Engineer: A lone tyrosine is the only aromatic residue in this site on uL22, a protein of the bacterial large ribosomal subunit. We have an 85-residue minibinder to set against it.

The target sequence is: MNIKSTQKFVLTSPRKLREVVFMMGKMSPSEAFEMLGYADKRAAEPLRKVIGSAIGNAINLKLDPENLIFKEIQINEGPRLKRWRAGARGRAKPFKRRMSHIRVVLMTKPEAQSTKPEINSKVQNIKYKTSKKKNG

The starting binder is: DDDDEDDKGLSLMIKVMRVIQKVKSKNGDYSPAQWFKMAMDAIEEFGDEFGIDPNDPDVSEKKLKKAFKKWLKKKGIDFEFEDDQ

Predicted structure:
């Protein structure tokens, strides 16, 4: 089951957000949420909110946040917002701010923890995932 | 023109994340979020000493690493950076 959360119209460059997302690659959603809480609030807040909302959605579905992994974090380019700064000639100087849409998709771990053996007798069910690789 | 204008805080976050990816602890198993917090605390405590400006998009990873090492040593945390050792 996929748990989704989206925030649109973020006033941040898609390029920088994608780089942050790339660096988060191995973090759990809960861990990423915590880390973003330690980052600069303005920069991290949009991504943190989307992740937090996705975790909250999972909790509402009775899922354990610690069993969640990121399936996808999608950063799409949003509309460009025409902005103005003070400029010469009594006319504001136009510039464009890029906006982003952030979509987070979580899923539950498909995981090895589903079989918790006391010995290694239960691990045999996991060894045959792809079979494109033989035992040497 | 303005489409590449980024929040300076994202630049700092990315650099800190790069630094913490290189660190290991021998006596503990710290999560990436814990490493990140420790690195941010190091910047807060020792950033001025190492000339780290958190608003500078070109923050030096070398300076971040130095401040982080100093903070870790002060706290008695046993660490190893994979590119130093």

How do they meet?

Analyst: The binder's first helix lies across a hydrophobic patch that includes target L17, V20 and M23, while its second reaches M35 and that tyrosine, Y38. All structures and binding effects here come from computation, not experiment.

Engineer: Each round alters the template, our best design so far. What does L10M do?

Analyst: It is predicted to strengthen binding and enters the template. This first-helix position keeps target T12, K16, L17 and A43 and adds V20, with a shift in pose. Methionine's longer, flexible chain may fit the patch better.

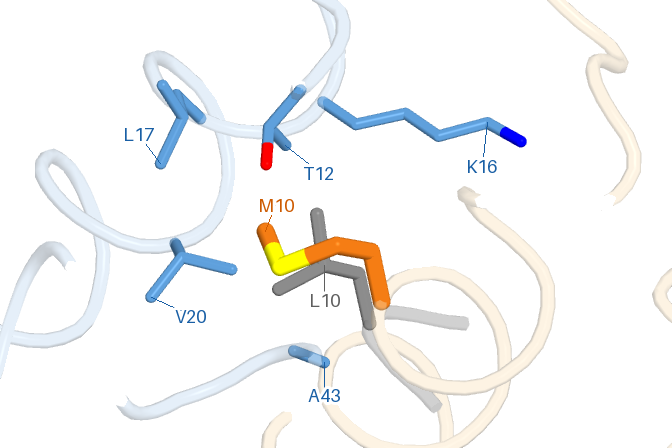
L10M with target T12, K16, L17, V20 and A43, the old side chain in gray, the new in orange and target residues in blue. Here and below, any dashes link polar atoms that lie close in one sampled model; some don't hold up in repeat predictions, and the text doesn't count them.

Engineer: And D6I+R18Y, both in the first helix?

Analyst: The pair comes out ahead in the prediction and is kept. Position 6 trades a salt bridge to target R97 for nonpolar contact with R42. Position 18 loses its bridge to target E19, and the tyrosine only grazes M23. Those bridges seem dispensable, but neither mutation can be credited alone.

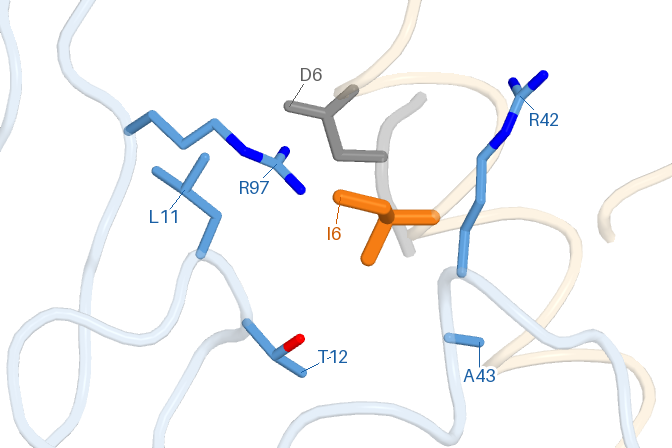
D6I with target L11, T12, R42, A43 and R97.

Engineer: What about I14E+M40F?

Analyst: That variant is far less likely to bind, by the model, and is dropped. It has no reliable pose. In the template, first-helix I14 rests against target K16, E19, V20 and M23, while second-helix M40 just brushes Y38. A negative charge beside E19 and V20 is a plausible cause, though the phenylalanine may contribute.

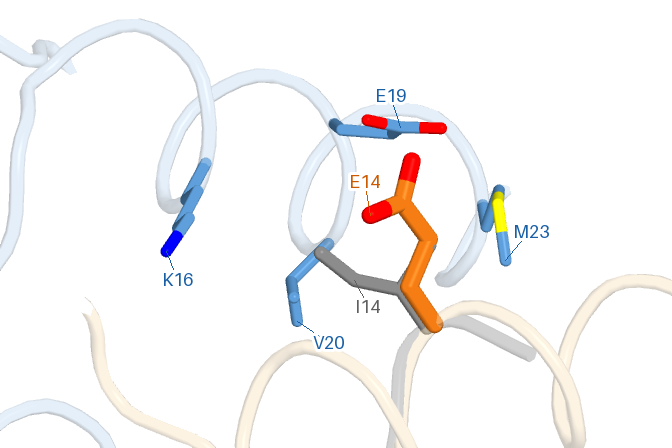
I14E, laid onto the earlier design's pose, with target K16, E19, V20 and M23.

Engineer: How does M13Y fare?

Analyst: It is predicted to bind much worse, so methionine stays. Binder M13, in the first helix, nestles among target V20, L36, A39, A43 and A44. With tyrosine, no dependable pose emerges, suggesting that a rigid ring does not fit there.

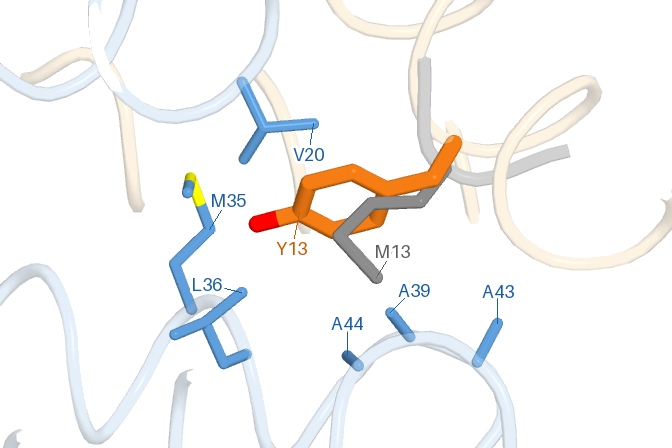
M13Y with target V20, M35, L36, A39, A43 and A44.

Engineer: And F36M, in the second helix?

Analyst: It is computed to be unfavorable and is discarded. Methionine touches the same target M35, Y38 and A39, but the pose moves. Despite gains elsewhere, binder M13 loses target V20 and L36, and binder I14 loses target M23. The ring may help keep both helices seated.

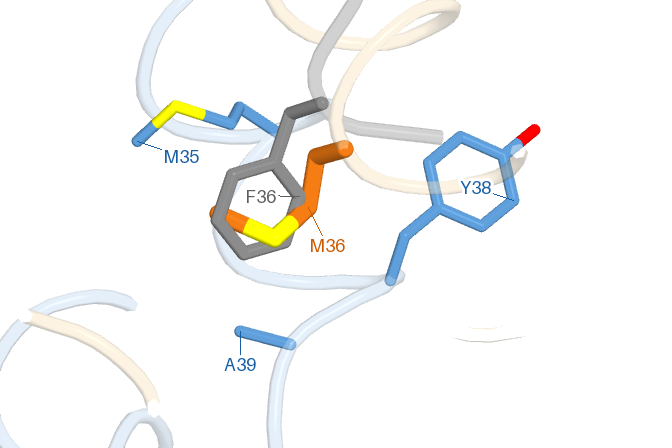
F36M with target M35, Y38 and A39.

Engineer: What happens with M13W?

Analyst: It falls far behind in the prediction and is set aside. Again, no trustworthy pose replaces methionine's fit around target V20, L36 and A44. Tryptophan is largely hydrophobic, so size and shape look like the obstacle shared by both aromatics.

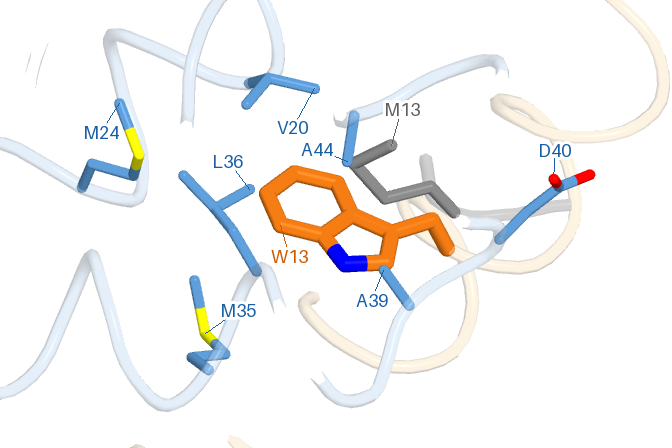
M13W with target V20, M24, M35, L36, A39, D40 and A44.

Engineer: Next is D3E+F36Y+V59P.

Analyst: This is more likely to bind, by the model, and all three carry forward. Near the start of the first helix, D3 forms a salt bridge with target R83, whereas the longer glutamate bridges both R83 and R97. Binder Y36 keeps the phenylalanine's partners, and loop position 59 makes no lasting target contact either way. Binder Y18 also gains a hydrogen bond to target E19. The individual contributions cannot be separated.

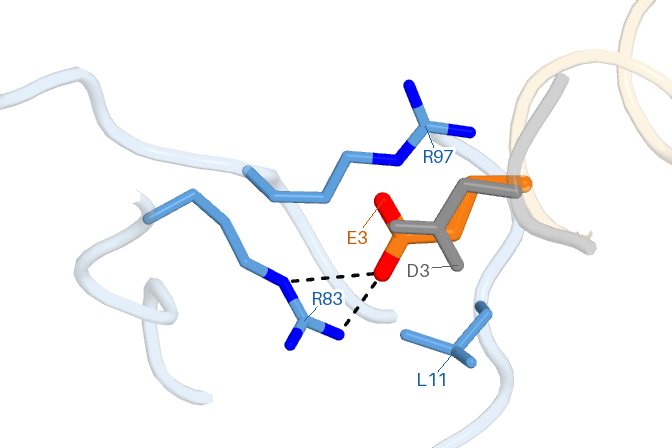
D3E with target L11, R83 and R97.

Engineer: What of D4A+M10N, in the first helix?

Analyst: Together they are predicted to weaken binding greatly, and both are dropped. D4 has only a faint contact with target R97, which alanine loses. Asparagine at 10 keeps target K16 but gives up T12, L17 and A43. A short polar residue on that hydrophobic patch is the likelier cause.

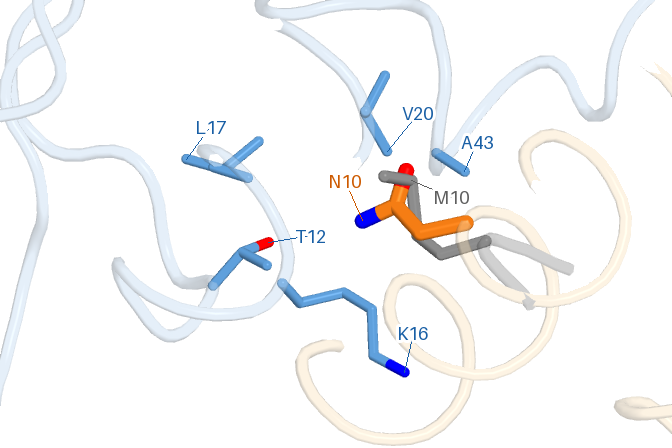
M10N, with the old binder laid onto the new pose, beside target T12, K16, L17, V20 and A43.

Engineer: Returning to position 3, what does E3Y do?

Analyst: It is predicted to bind better and becomes the template. The salt bridges to target R83 and R97 go, but tyrosine lies against L11, T12, R97 and R98 and hydrogen-bonds to the backbone of S13 and R98. Binder I6 also picks up target L11. A broad ring with a polar tip apparently gets more from this corner than a charge does.

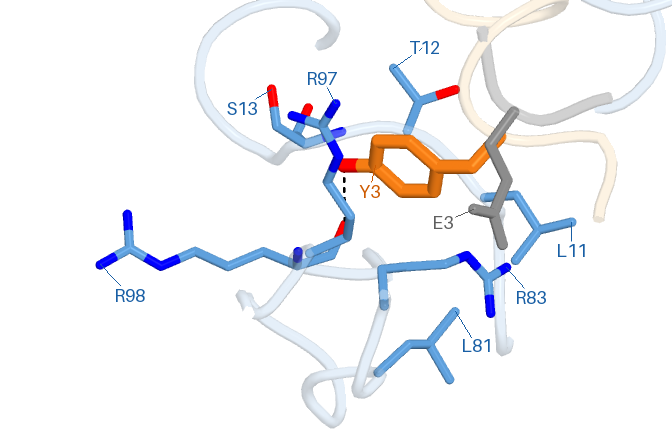
E3Y with target L11, T12, S13, L81, R83, R97 and R98.

Engineer: And S31F, in the loop before the second helix?

Analyst: It comes out about level in the prediction, so serine remains. A hydrogen bond to target E31 gives way to ring contact with the same residue, perhaps an even trade.

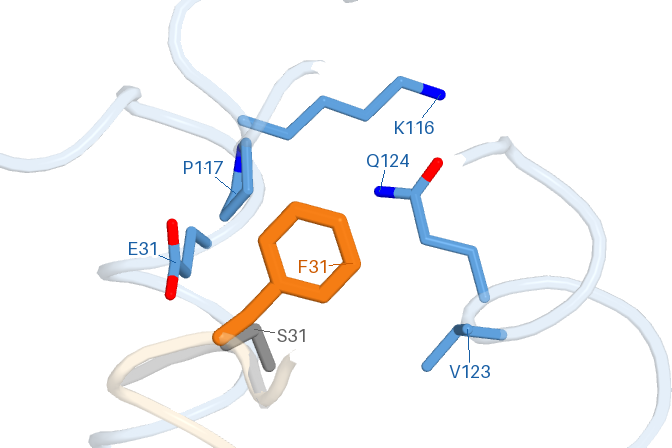
S31F, with the old binder laid onto the new pose, beside target E31, K116, P117, V123 and Q124.

Engineer: How about M10A+P32K?

Analyst: The combination is less likely to bind, by the model, and is not kept. Alanine loses target L17 and scarcely reaches T12, K16 and A43. Lysine, at the start of the second helix, keeps target M27 and hydrogen-bonds to E31 and the backbone of M23. The pose shifts, with binder M13 losing target L36 and binder M17 losing V20. The shrunken side chain at 10 is the suspect, though this round cannot isolate it.

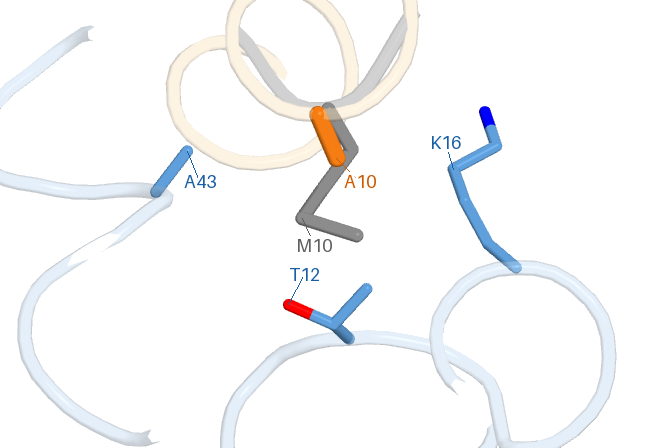
M10A, with the old binder laid onto the new pose, beside target T12, K16 and A43.

Engineer: What does M40V change?

Analyst: It is computed to be roughly neutral, and the template stands. Both side chains only skim target Y38, so this second-helix position looks peripheral.

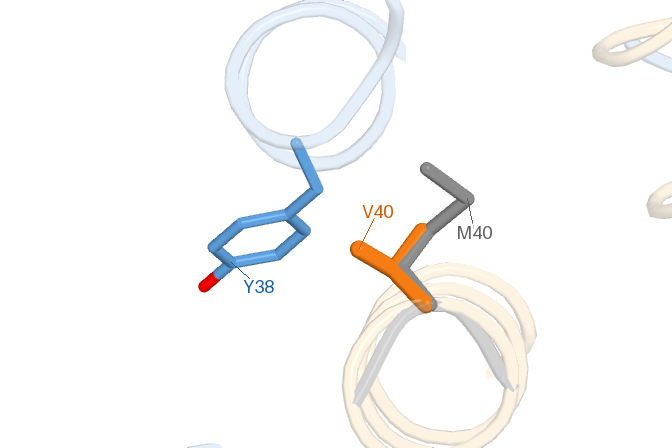
M40V, with the old binder laid onto the new pose, beside target Y38.

Engineer: And D2M+Y3R+K37R?

Analyst: These come out behind in the prediction, and none is adopted. At the first helix's tip, methionine forfeits D2's salt bridge to target R42. Arginine at 3 loses the tyrosine's backbone hydrogen bonds and puts positive charge near target R97. Second-helix position 37 keeps target Y38. The first two mutations seem ill suited to this arginine-rich surface.

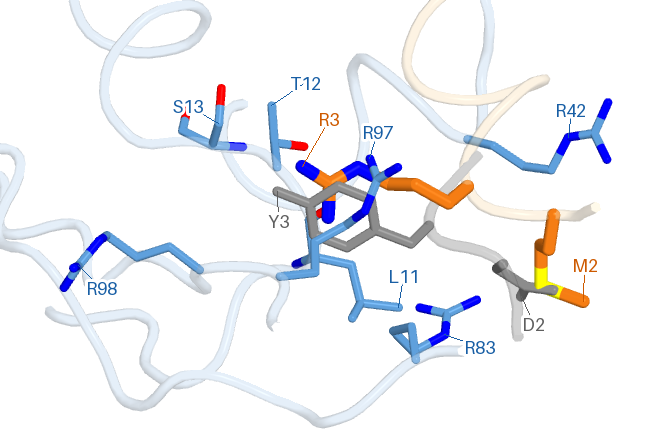
Y3R and D2M with target L11, T12, S13, R42, R83, R97 and R98.

Engineer: What does P32K do by itself?

Analyst: Predicted binding is essentially unchanged, so proline stays. Lysine still touches target M27, and its backbone hydrogen-bonds to E31. That points to M10A as the source of the earlier pair's loss.

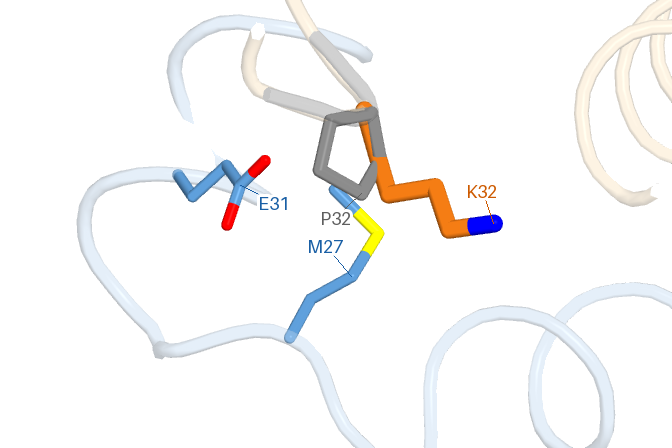
P32K with target M27 and E31.

Engineer: How does M17W go, in the first helix?

Analyst: It is predicted to bind worse and is left out. Binder M17 touches target V20, M23, M24 and M35. Tryptophan keeps M23 and M35 and reaches M27, but loses V20 and M24, while binder M10 loses target L17. The ring is probably too bulky to settle as deeply.

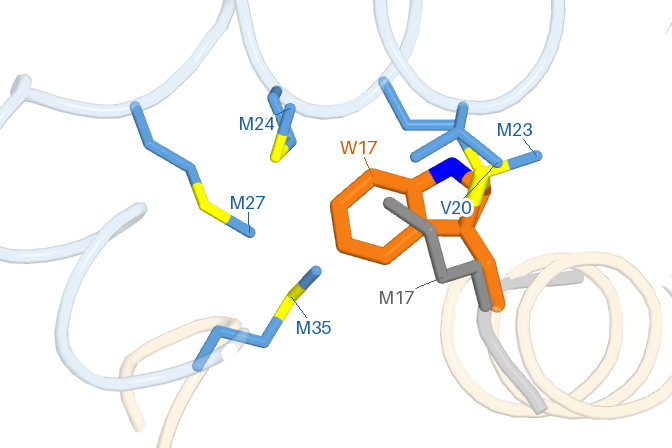
M17W with target V20, M23, M24, M27 and M35.

Engineer: And K37R alone?

Analyst: It is about as likely to bind, by the model, so lysine is retained. Arginine keeps target Y38 and adds Y128 with no evident benefit. The earlier triple's loss therefore probably lies with D2M, Y3R or both.

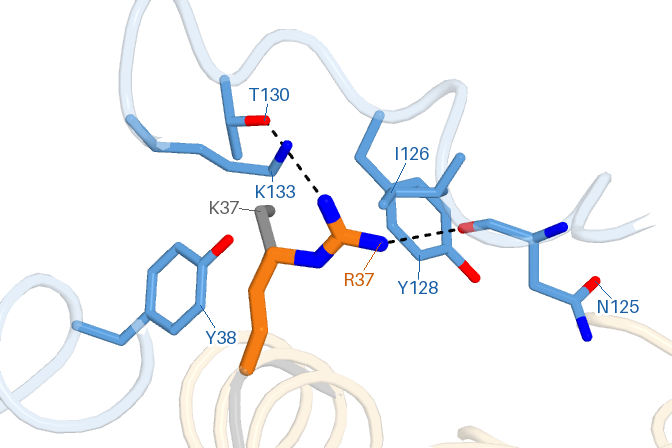
K37R, with the old binder laid onto the new pose, beside target Y38, N125, I126, Y128, T130 and K133.

Engineer: Which design is best overall?

Analyst: The one carrying D3Y+D6I+L10M+R18Y+F36Y+V59P. It is predicted to bind far better than the start, with a confidently modelled interface.

Its sequence is: DDYDEIDKGMSLMIKVMYVIQKVKSKNGDYSPAQWYKMAMDAIEEFGDEFGIDPNDPDPSEKKLKKAFKKWLKKKGIDFEFEDDQ

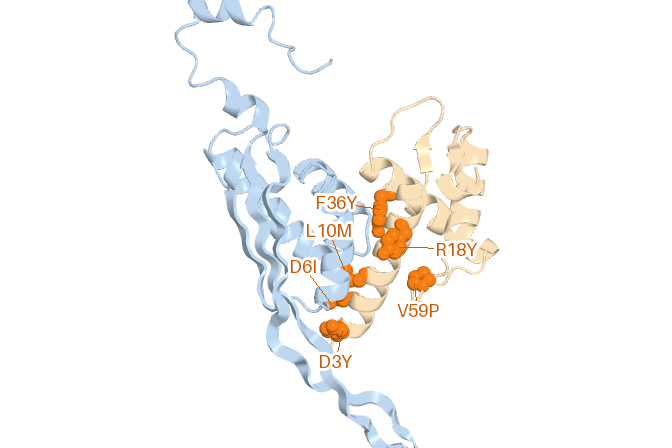
The final complex, with the target in pale blue, the binder in pale orange and side chains that differ from the start as orange spheres.

Engineer: So what does this target want from a binder?

Analyst: The predictions favor a hydrophobic stripe along the binder's first helix, with flexible methionines at 10, 13 and 17 and isoleucine at 14, covering the patch around target L17 and V20. They favor an aromatic ring at 36 against target M35, Y38 and A39, and tyrosine at 3, where it can both stack against side chains and hydrogen-bond to the target backbone. The best design also pairs its D2, D4 and D7 with target R42, R97 and K16, while positions 31, 32, 37 and 40 tolerate the single mutations tried.

The predictions argue against bulky rings at 13 and 17. Less firmly, since these mutations come in combinations, they disfavor small or polar residues at 10, an acid at 14, and a more positive helix tip facing the target's arginines.